# Building a four-helix minibinder against the BFN domain-containing protein from Methanomicrobiales

Target, the BFN domain-containing protein: MELVTCQVQGVYFASSEFGVAPVVLLETPEHLYIPIFIGIYEAISINNALNGPRSARPMTHDLFADTLQQLGATIREVTIDTLEDGVYYATISLDFGSGDLSIDCRPSDGIALAVRLQSPVLVDDMLLKDAAVPSDMLPEMRDIDAGFG
Starting binder, a 79-residue minibinder: SLEKMIKIFKGASKKFREVFKEKGLDIETVTAEELDEFFDELIEEYFNDDDFDDDEYEDLLRDLNQFYLLRRMIFRREQ

Structure prediction before any mutation:
Amino acid sequence: MELVTCQVQGVYFASSEFGVAPVVLLETPEHLYIPIFIGIYEAISINNALNGPRSARPMTHDLFADTLQQLGATIREVTIDTLEDGVYYATISLDFGSGDLSIDCRPSDGIALAVRLQSPVLVDDMLLKDAAVPSDMLPEMRDIDAGFG
Amino acid sequence: SLEKMIKIFKGASKKFREVFKEKGLDIETVTAEELDEFFDELIEEYFNDDDFDDDEYEDLLRDLNQFYLLRRMIFRREQ
């Protein structure tokens, strides 16, 4: 299994004939993109981590990241490696000096923590070969902040 | 590959698979245009459903992921 480091490029509303759906874009080093459709609350959390919150109230992912840091744990990486039944799955690799722990999670939760803790996000190479597209093959997208204005 | 497309199709929601079958479509031969028309009908089914709840919203997100994967593979097949 080969893993590719991807950048969390941004969070958007993808437009279609039906309306809008929130999506996080991951970008490969070759400038291909993988869209992952996620829930609105998770999209807001990732956007807050990328661009700063509009409100001062901490979110659950803020508390989670703070708790890991106070416990002396770091996230070595978040890996997105499986798509089953339309659901992407991710794994958080935690490092706390004396050992490692792998925790299964939704990509949205893993990404939300990875951005906050400045940890790398990796995607399975075979998954990228199936899903990654050049930007002109993406649906019409608006920044999630612009979609609320 | 056809094998991957079948797996992606089987991983979609029950509503996705039922609407696809009702339109008489076949994953092996469906065109990108037919897939887009199918998905428009599927979206109408979601929004005409009186019971659109959190479970159906999760199904919709799942179907969006599956649809764009299938669409990419079918576009490649047509080149």

## The site on the target

The target offers a mostly greasy surface with polar edges. Its strand residues P35, I36 and F37 run into the loop residues I38 and G39. Nearby lie a flexible-looking stretch from S15 to A21, centered on F18, the loop pair D85 and G86, and a helix end at K129, D130 and A131 that leads to V133, M137 and P139.

In the starting binder, helix 4 covers most of this surface. L61, L64, N65 and Y68 meet F37, while R72 reaches the K129 to V133 stretch. Helix 3 brings I43 and F47 to F18 and places D40 near E17, which carries the same charge. In helix 1, K4 forms a salt bridge with D130.

Nobody has made or tested any of these binders: the structures and the binding outcomes are all computed. Each step below mutates the running best, and a variant replaces it only when its predicted binding is better.

## Around F37 and I38

The first step is L to I at position 61, in helix 4. Predicted binding to the target is what is examined for this variant, and the result is a large gain over the running best. L61 rests against F37 and I38, and I61 does the same. The two side chains are equally greasy and similar in size, so the direct contacts do not explain the gain. Other contacts do shift: R76 now hydrogen-bonds to the backbone of K129, and L69 meets Y88, while R62, N65 and Q66 lose contacts with G86. I61 is carried forward.

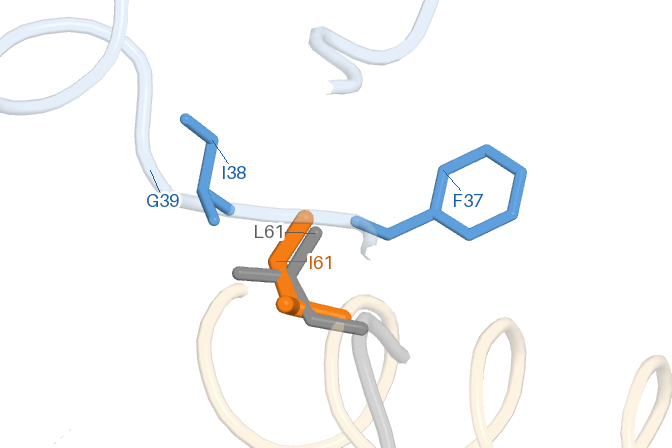
L to I at position 61 beside target residues F37, I38 and G39, with the old side chain in gray, the new one in orange and the target in blue. Only one of the repeated predictions is pictured each time, with dashes for its possible hydrogen bonds; a bond that most other predictions lack is treated as absent in the text.

The next step pairs L to H at position 64 with R to K at position 72, both in helix 4. Binding-wise, this double variant is predicted to be severely impaired. L64 lies against F37, and R72 touches A131 and V133. The variant yields no reliable model, so its new contacts cannot be read. Histidine is more polar than leucine and probably suits the greasy F37 surface less well, but the pair does not show which mutation does the harm. The running best stays as it is.

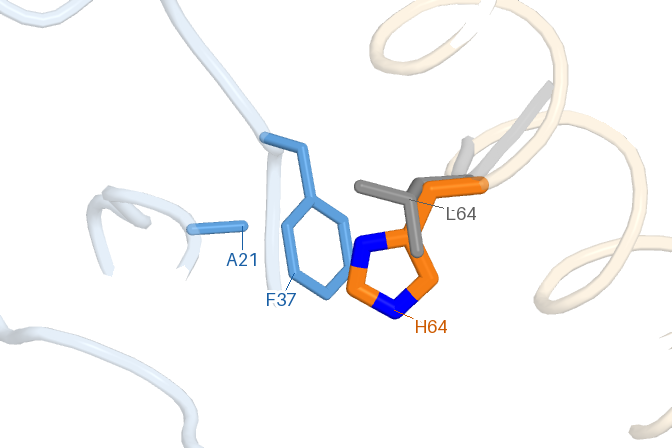
L to H at position 64, laid onto the earlier design's pose, with target residues A21 and F37.

## The helix end at K129 and D130

Now R to E at position 76, near the end of helix 4. The binder with this mutation is predicted to underperform the running best by a wide margin. R76 hydrogen-bonds to the backbone of K129; E76 has no lasting contact with the target. R62 picks up contacts with D85 and G86, but this does not make up for the change. The lost hydrogen bond is a likely reason. R76 stays.

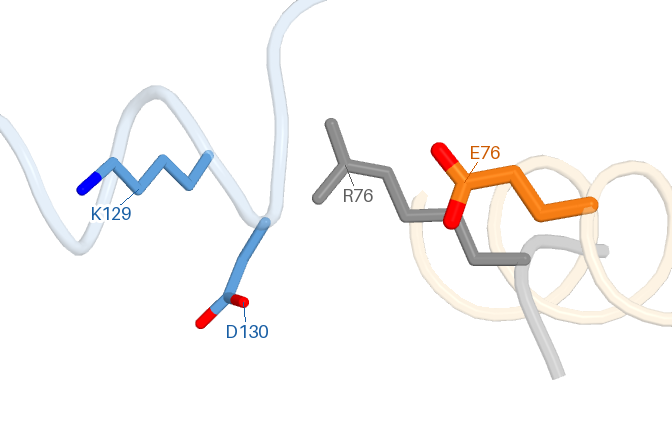
R to E at position 76 near target residues K129 and D130.

The following step repeats R to E at position 76 and adds I to L at position 43, in helix 3. Against the running best, this variant loses heavily on predicted affinity. L43 still touches F18, as I43 does, and E76 again leaves K129 without its partner. Since E76 is also predicted to do great harm alone, it may account for much of this loss, and the effect of L43 remains unknown. Neither mutation is kept.

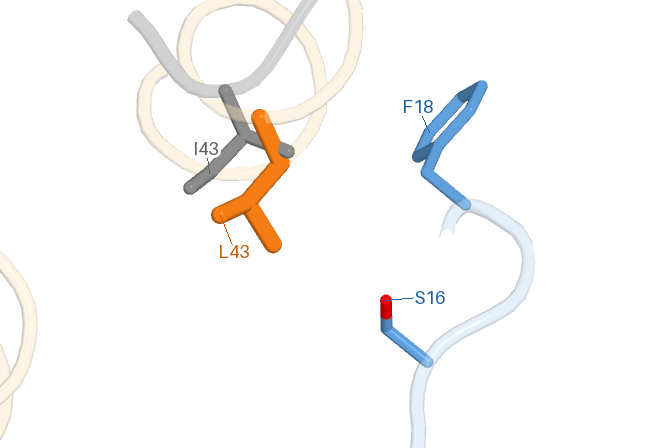
I to L at position 43 beside target residues S16 and F18.

## The prolines P35 and P139

Next comes Y to L at position 68, in the middle of helix 4. Predicted binding is examined for this variant too, and the result is a large loss relative to the running best. Y68 sits against F37 and P139; L68 keeps F37 but trades P139 for P35, and the whole binder shifts. Leucine is greasy but has no aromatic ring, which may be what this patch of F37 and prolines misses. A new salt bridge between the binder's E58 and the target's R106 does not rescue the design. Y68 stays.

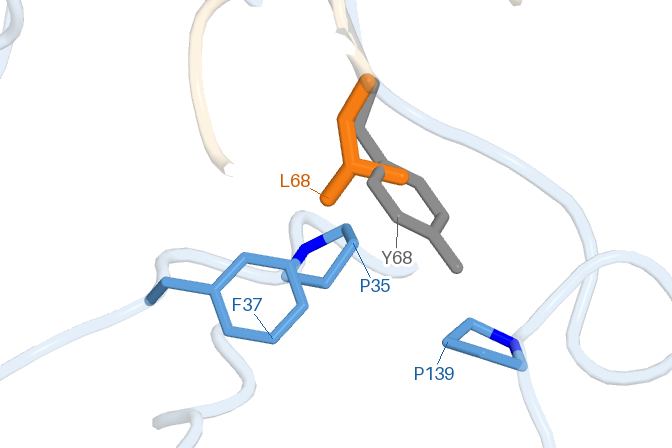
Y to L at position 68 among target residues P35, F37 and P139.

## The F18 loop and M137

This step combines D to E at position 40, in helix 3, with F to K at position 75, in helix 4. Binding-wise, the double variant is predicted to be improved. D40 has no lasting contact in the running best, whereas E40 lies against F18, perhaps because glutamate is the longer side chain. F75 touches M137, a contact K75 gives up. Elsewhere, F39 reaches F18 and E58 pairs with R106, while E44 and F47 leave F18. The two mutations are not separated, so neither earns the credit alone. Both are carried forward.

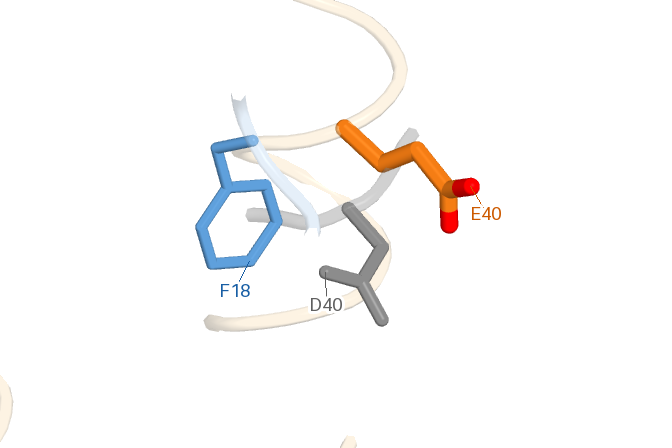
D to E at position 40 beside target residue F18.

## The D85 and G86 loop and its surroundings

Four mutations arrive together: K to N at position 4 and G to M at position 11, both in helix 1, and L to M at position 64 and Q to R at position 66, both in helix 4. The binder with all four is predicted to underperform the running best by a wide margin. N4 loses the salt bridge with D130. M11 gains contact with D85, and M64 touches A21 as well as F37. R66 hydrogen-bonds to the backbone of D85, where Q66 bonds to that of G86. With gains and losses mixed, the contacts do not explain so large a drop, and no single mutation can be blamed. All four are dropped.

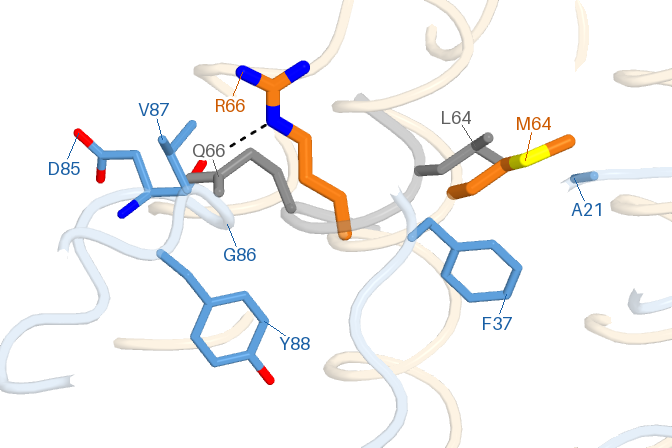
Q to R at position 66 and L to M at position 64, with target residues A21, F37, D85, G86, V87 and Y88.

The next step is F to Y at position 47, in helix 3. Against the running best, this variant ties on predicted affinity. Neither F47 nor Y47 has a lasting contact with the target here, so the added hydroxyl probably has little to act on. Q66 moves its hydrogen bond from the backbone of G86 to that of D85, with no visible benefit. F47 is retained.

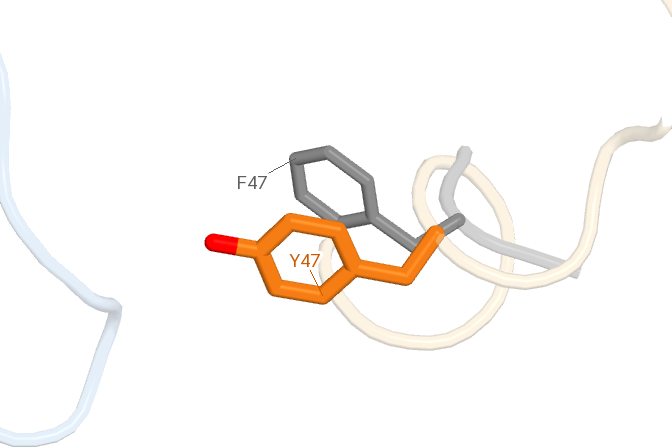
F to Y at position 47, with no target residue close enough to be drawn.

Then R to K at position 62, in helix 4. Predicted binding is examined once more, and the result is a large loss relative to the running best. R62 has no lasting contact, yet K62 touches G86 and V87. Lysine keeps the positive charge, so charge alone is not the reason. The binder shifts, and Y57 loses both its contact with G39 and its hydrogen bond to the backbone of I40. The local contacts leave the result unexplained. R62 stays.

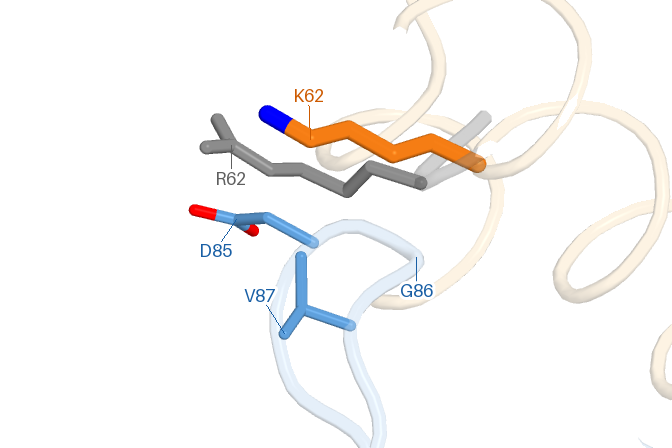
R to K at position 62 near target residues D85, G86 and V87.

## The A131 to V133 stretch

Here the mutation is R to K at position 72, in helix 4, this time alone. Binding-wise, the variant is predicted to be severely impaired. R72 touches V133. K72 keeps that contact, adds D130, and hydrogen-bonds to the backbone of K129 and A132. On paper this looks richer, so the local contacts do not explain the loss. The binder also shifts, and Y68 loses its hydrogen bond to the backbone of A131. R72 remains for now.

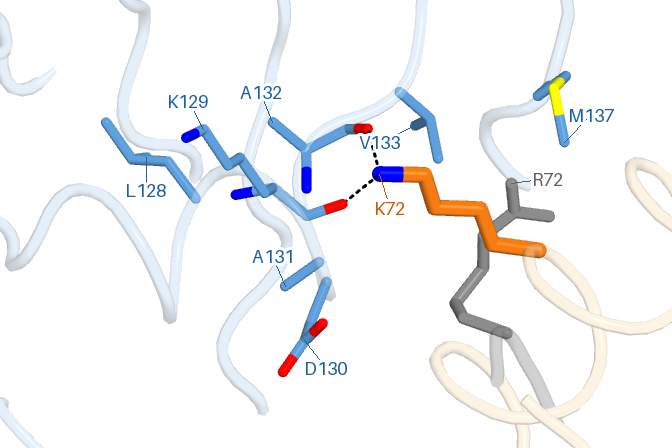
R to K at position 72 among target residues L128, K129, D130, A131, A132, V133 and M137.

Away from the interface, the next step is D to T at position 26, in a loop of the binder. The binder with this mutation is predicted to underperform the running best, though not by the widest margins seen so far. Neither D26 nor T26 meets the target. Y68 exchanges P35 for F37 and loses its hydrogen bond to the backbone of A131, and E58 loses R106. Why a distant loop residue would cause this is not clear from the contacts. D26 stays.

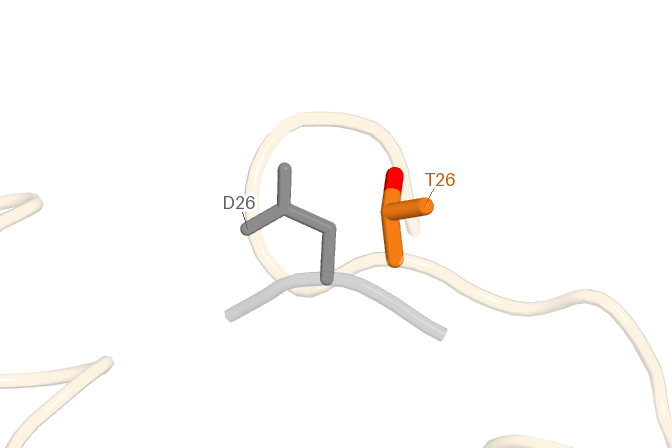
D to T at position 26, with no target residue close enough to be drawn.

E to L at position 40 now joins Y to M at position 68. Against the running best, this pair loses heavily on predicted affinity. E40 lies against F18, while L40 only grazes S15 and S16. Y68 meets P35 and A131 and hydrogen-bonds to the backbone of A131; M68 touches P35, F37 and P139 but lacks that bond. Methionine, like leucine, has no aromatic ring, which may again count against it, though the two mutations cannot be told apart. Both are dropped.

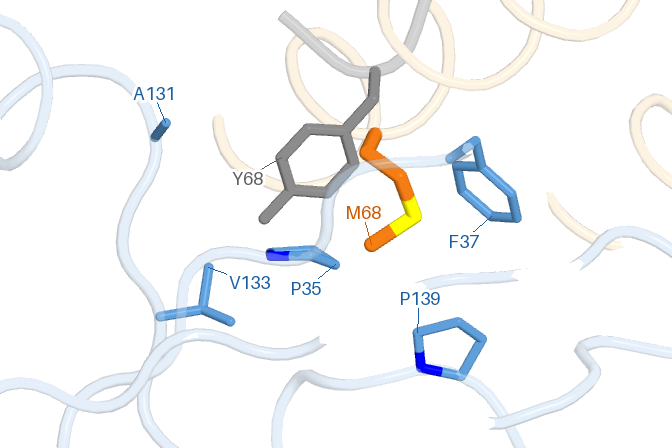
Y to M at position 68 among target residues P35, F37, A131, V133 and P139.

## Along helix 4

Four helix 4 mutations come together: Y to M at position 57, E to D at position 58, N to D at position 65 and L to T at position 69. Predicted binding is examined for the combined variant, and the result is a large loss relative to the running best. Y57 holds G39 and the backbone of I40, E58 pairs with R106, N65 hydrogen-bonds to the backbone of F37, and L69 meets Y88. No trustworthy model of the variant emerges. Disturbing four contacting residues at once may be too much, but their shares are unknown. The running best stands.

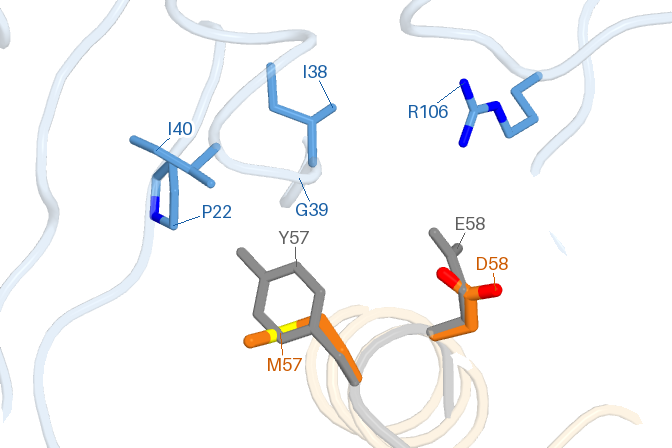
Y to M at position 57 and E to D at position 58, laid onto the earlier design's pose, with target residues P22, I38, G39, I40 and R106.

Position 76 returns, now as R to S. Binding-wise, this variant is predicted to be severely impaired. R76 touches D130 and hydrogen-bonds to the backbone of both K129 and D130. S76, short and uncharged, reaches none of them, and the binder shifts. As with E76, the missing contacts are a likely reason. R76 stays.

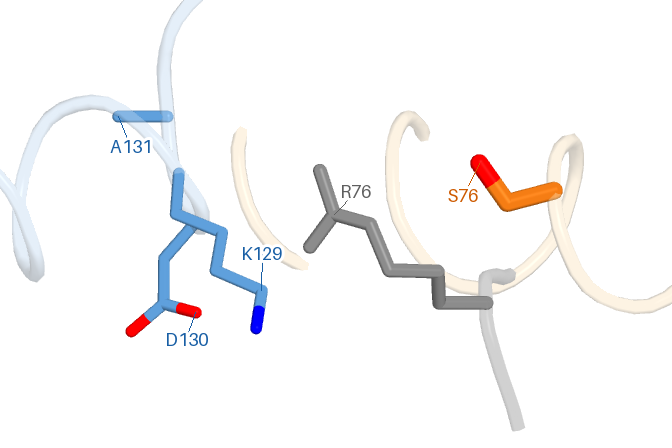
R to S at position 76 near target residues K129, D130 and A131.

The next step joins R to K at position 62 with R to K at position 72. The binder with both is predicted to underperform the running best by a wide margin. K62 meets G86 and V87, and K72 hydrogen-bonds to the backbone of K129, D130 and A132. Meanwhile F39 and E40 both lose F18. Each lysine is also predicted to be harmful alone, so the result is consistent, even though the local contacts look favorable. Both arginines remain.

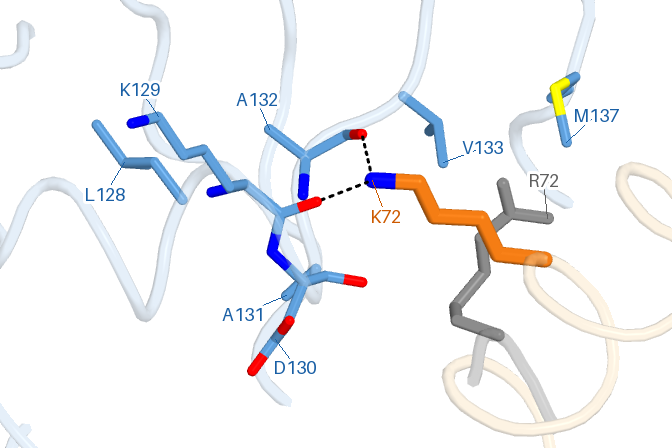
R to K at position 72 among target residues L128, K129, D130, A131, A132, V133 and M137.

Another foursome follows: Y to E at position 57, F to W at position 67, Y to F at position 68 and R to K at position 72. Against the running best, this variant wins on predicted affinity. E57 keeps G39 and the hydrogen bond to the backbone of I40, despite sitting near E42, which has the same charge. W67 leaves F18 for F37 and P139. F68 gives up the hydrogen bond to the backbone of A131 but keeps an aromatic ring against P35, V133 and P139. K72 hydrogen-bonds to the backbone of K129, D130 and A132. The binder shifts, and E40 gains a hydrogen bond to S16. Larger aromatic contact with the prolines may help, but no mutation is isolated. K72, predicted to be harmful alone, is evidently tolerated in this company. All four are carried forward.

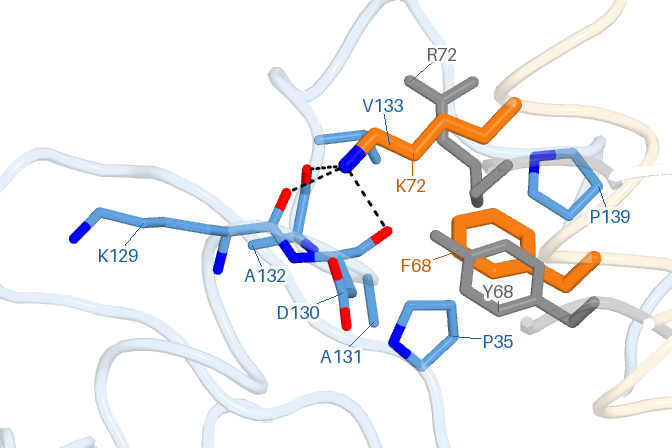
R to K at position 72 and Y to F at position 68, with target residues P35, K129, D130, A131, A132, V133 and P139.

## Helix 1 and D130

K to Q at position 4 turns to helix 1. Predicted binding is examined for this variant, and the result is parity with the running best. K4 forms a salt bridge with D130; Q4, which is uncharged, has no lasting contact. The salt bridge therefore seems to add little here. K4 stays.

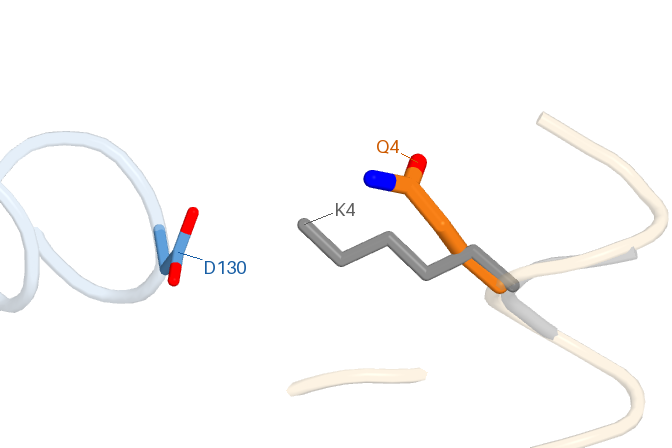
K to Q at position 4 near target residue D130.

## The finished binder

The overall best is the running best with I61, E40, K75, E57, W67, F68 and K72. Its predicted binding is far better than that of the starting binder.

Final binder: SLEKMIKIFKGASKKFREVFKEKGLDIETVTAEELDEFFEELIEEYFNDDDFDDDEEEDLIRDLNQWFLLRKMIKRREQ

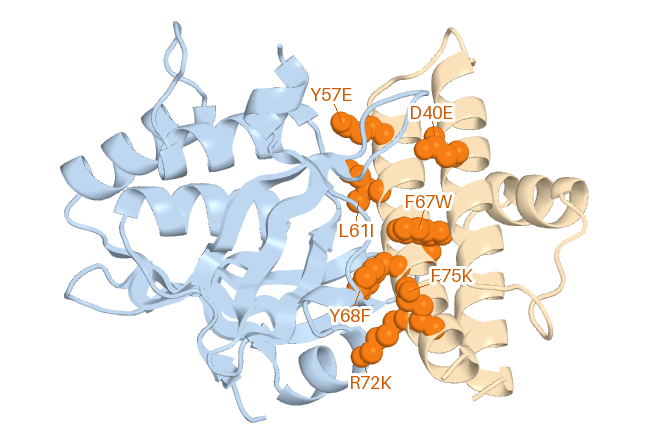
The whole final complex, with the target in pale blue, the binder in pale orange and the side chains that differ from the start as orange spheres.

## What this target wants from a binder

The predictions favor a helix 4 that is greasy in the middle and polar at its edges. Position 61 does best with isoleucine against F37 and I38. Leucine at position 64 is worth keeping against F37, although its replacements are tried only in company. At position 68 the predictions favor an aromatic ring among P35, V133 and P139: leucine loses alone, methionine loses in a pair, and phenylalanine appears in a winning group. Tryptophan at position 67 belongs to that same group, so its own value is unproven.

Around the K129 to V133 stretch, context matters. Lysine at position 72 loses alone but sits in the best design. Arginine at position 76 is favored over both glutamate and serine in the earlier designs, although it makes no listed contact in the final model. Arginine at position 62 is also worth keeping, for reasons the contacts do not reveal.

On helix 3, glutamate at position 40 suits F18 and S16, with the doubt that it arrives alongside K75. Positions 4 and 47 look permissive to the single changes tried. What the predictions warn against is removing the arginine at position 76, putting a non-aromatic side chain at position 68, and judging a mutation by its contact list alone.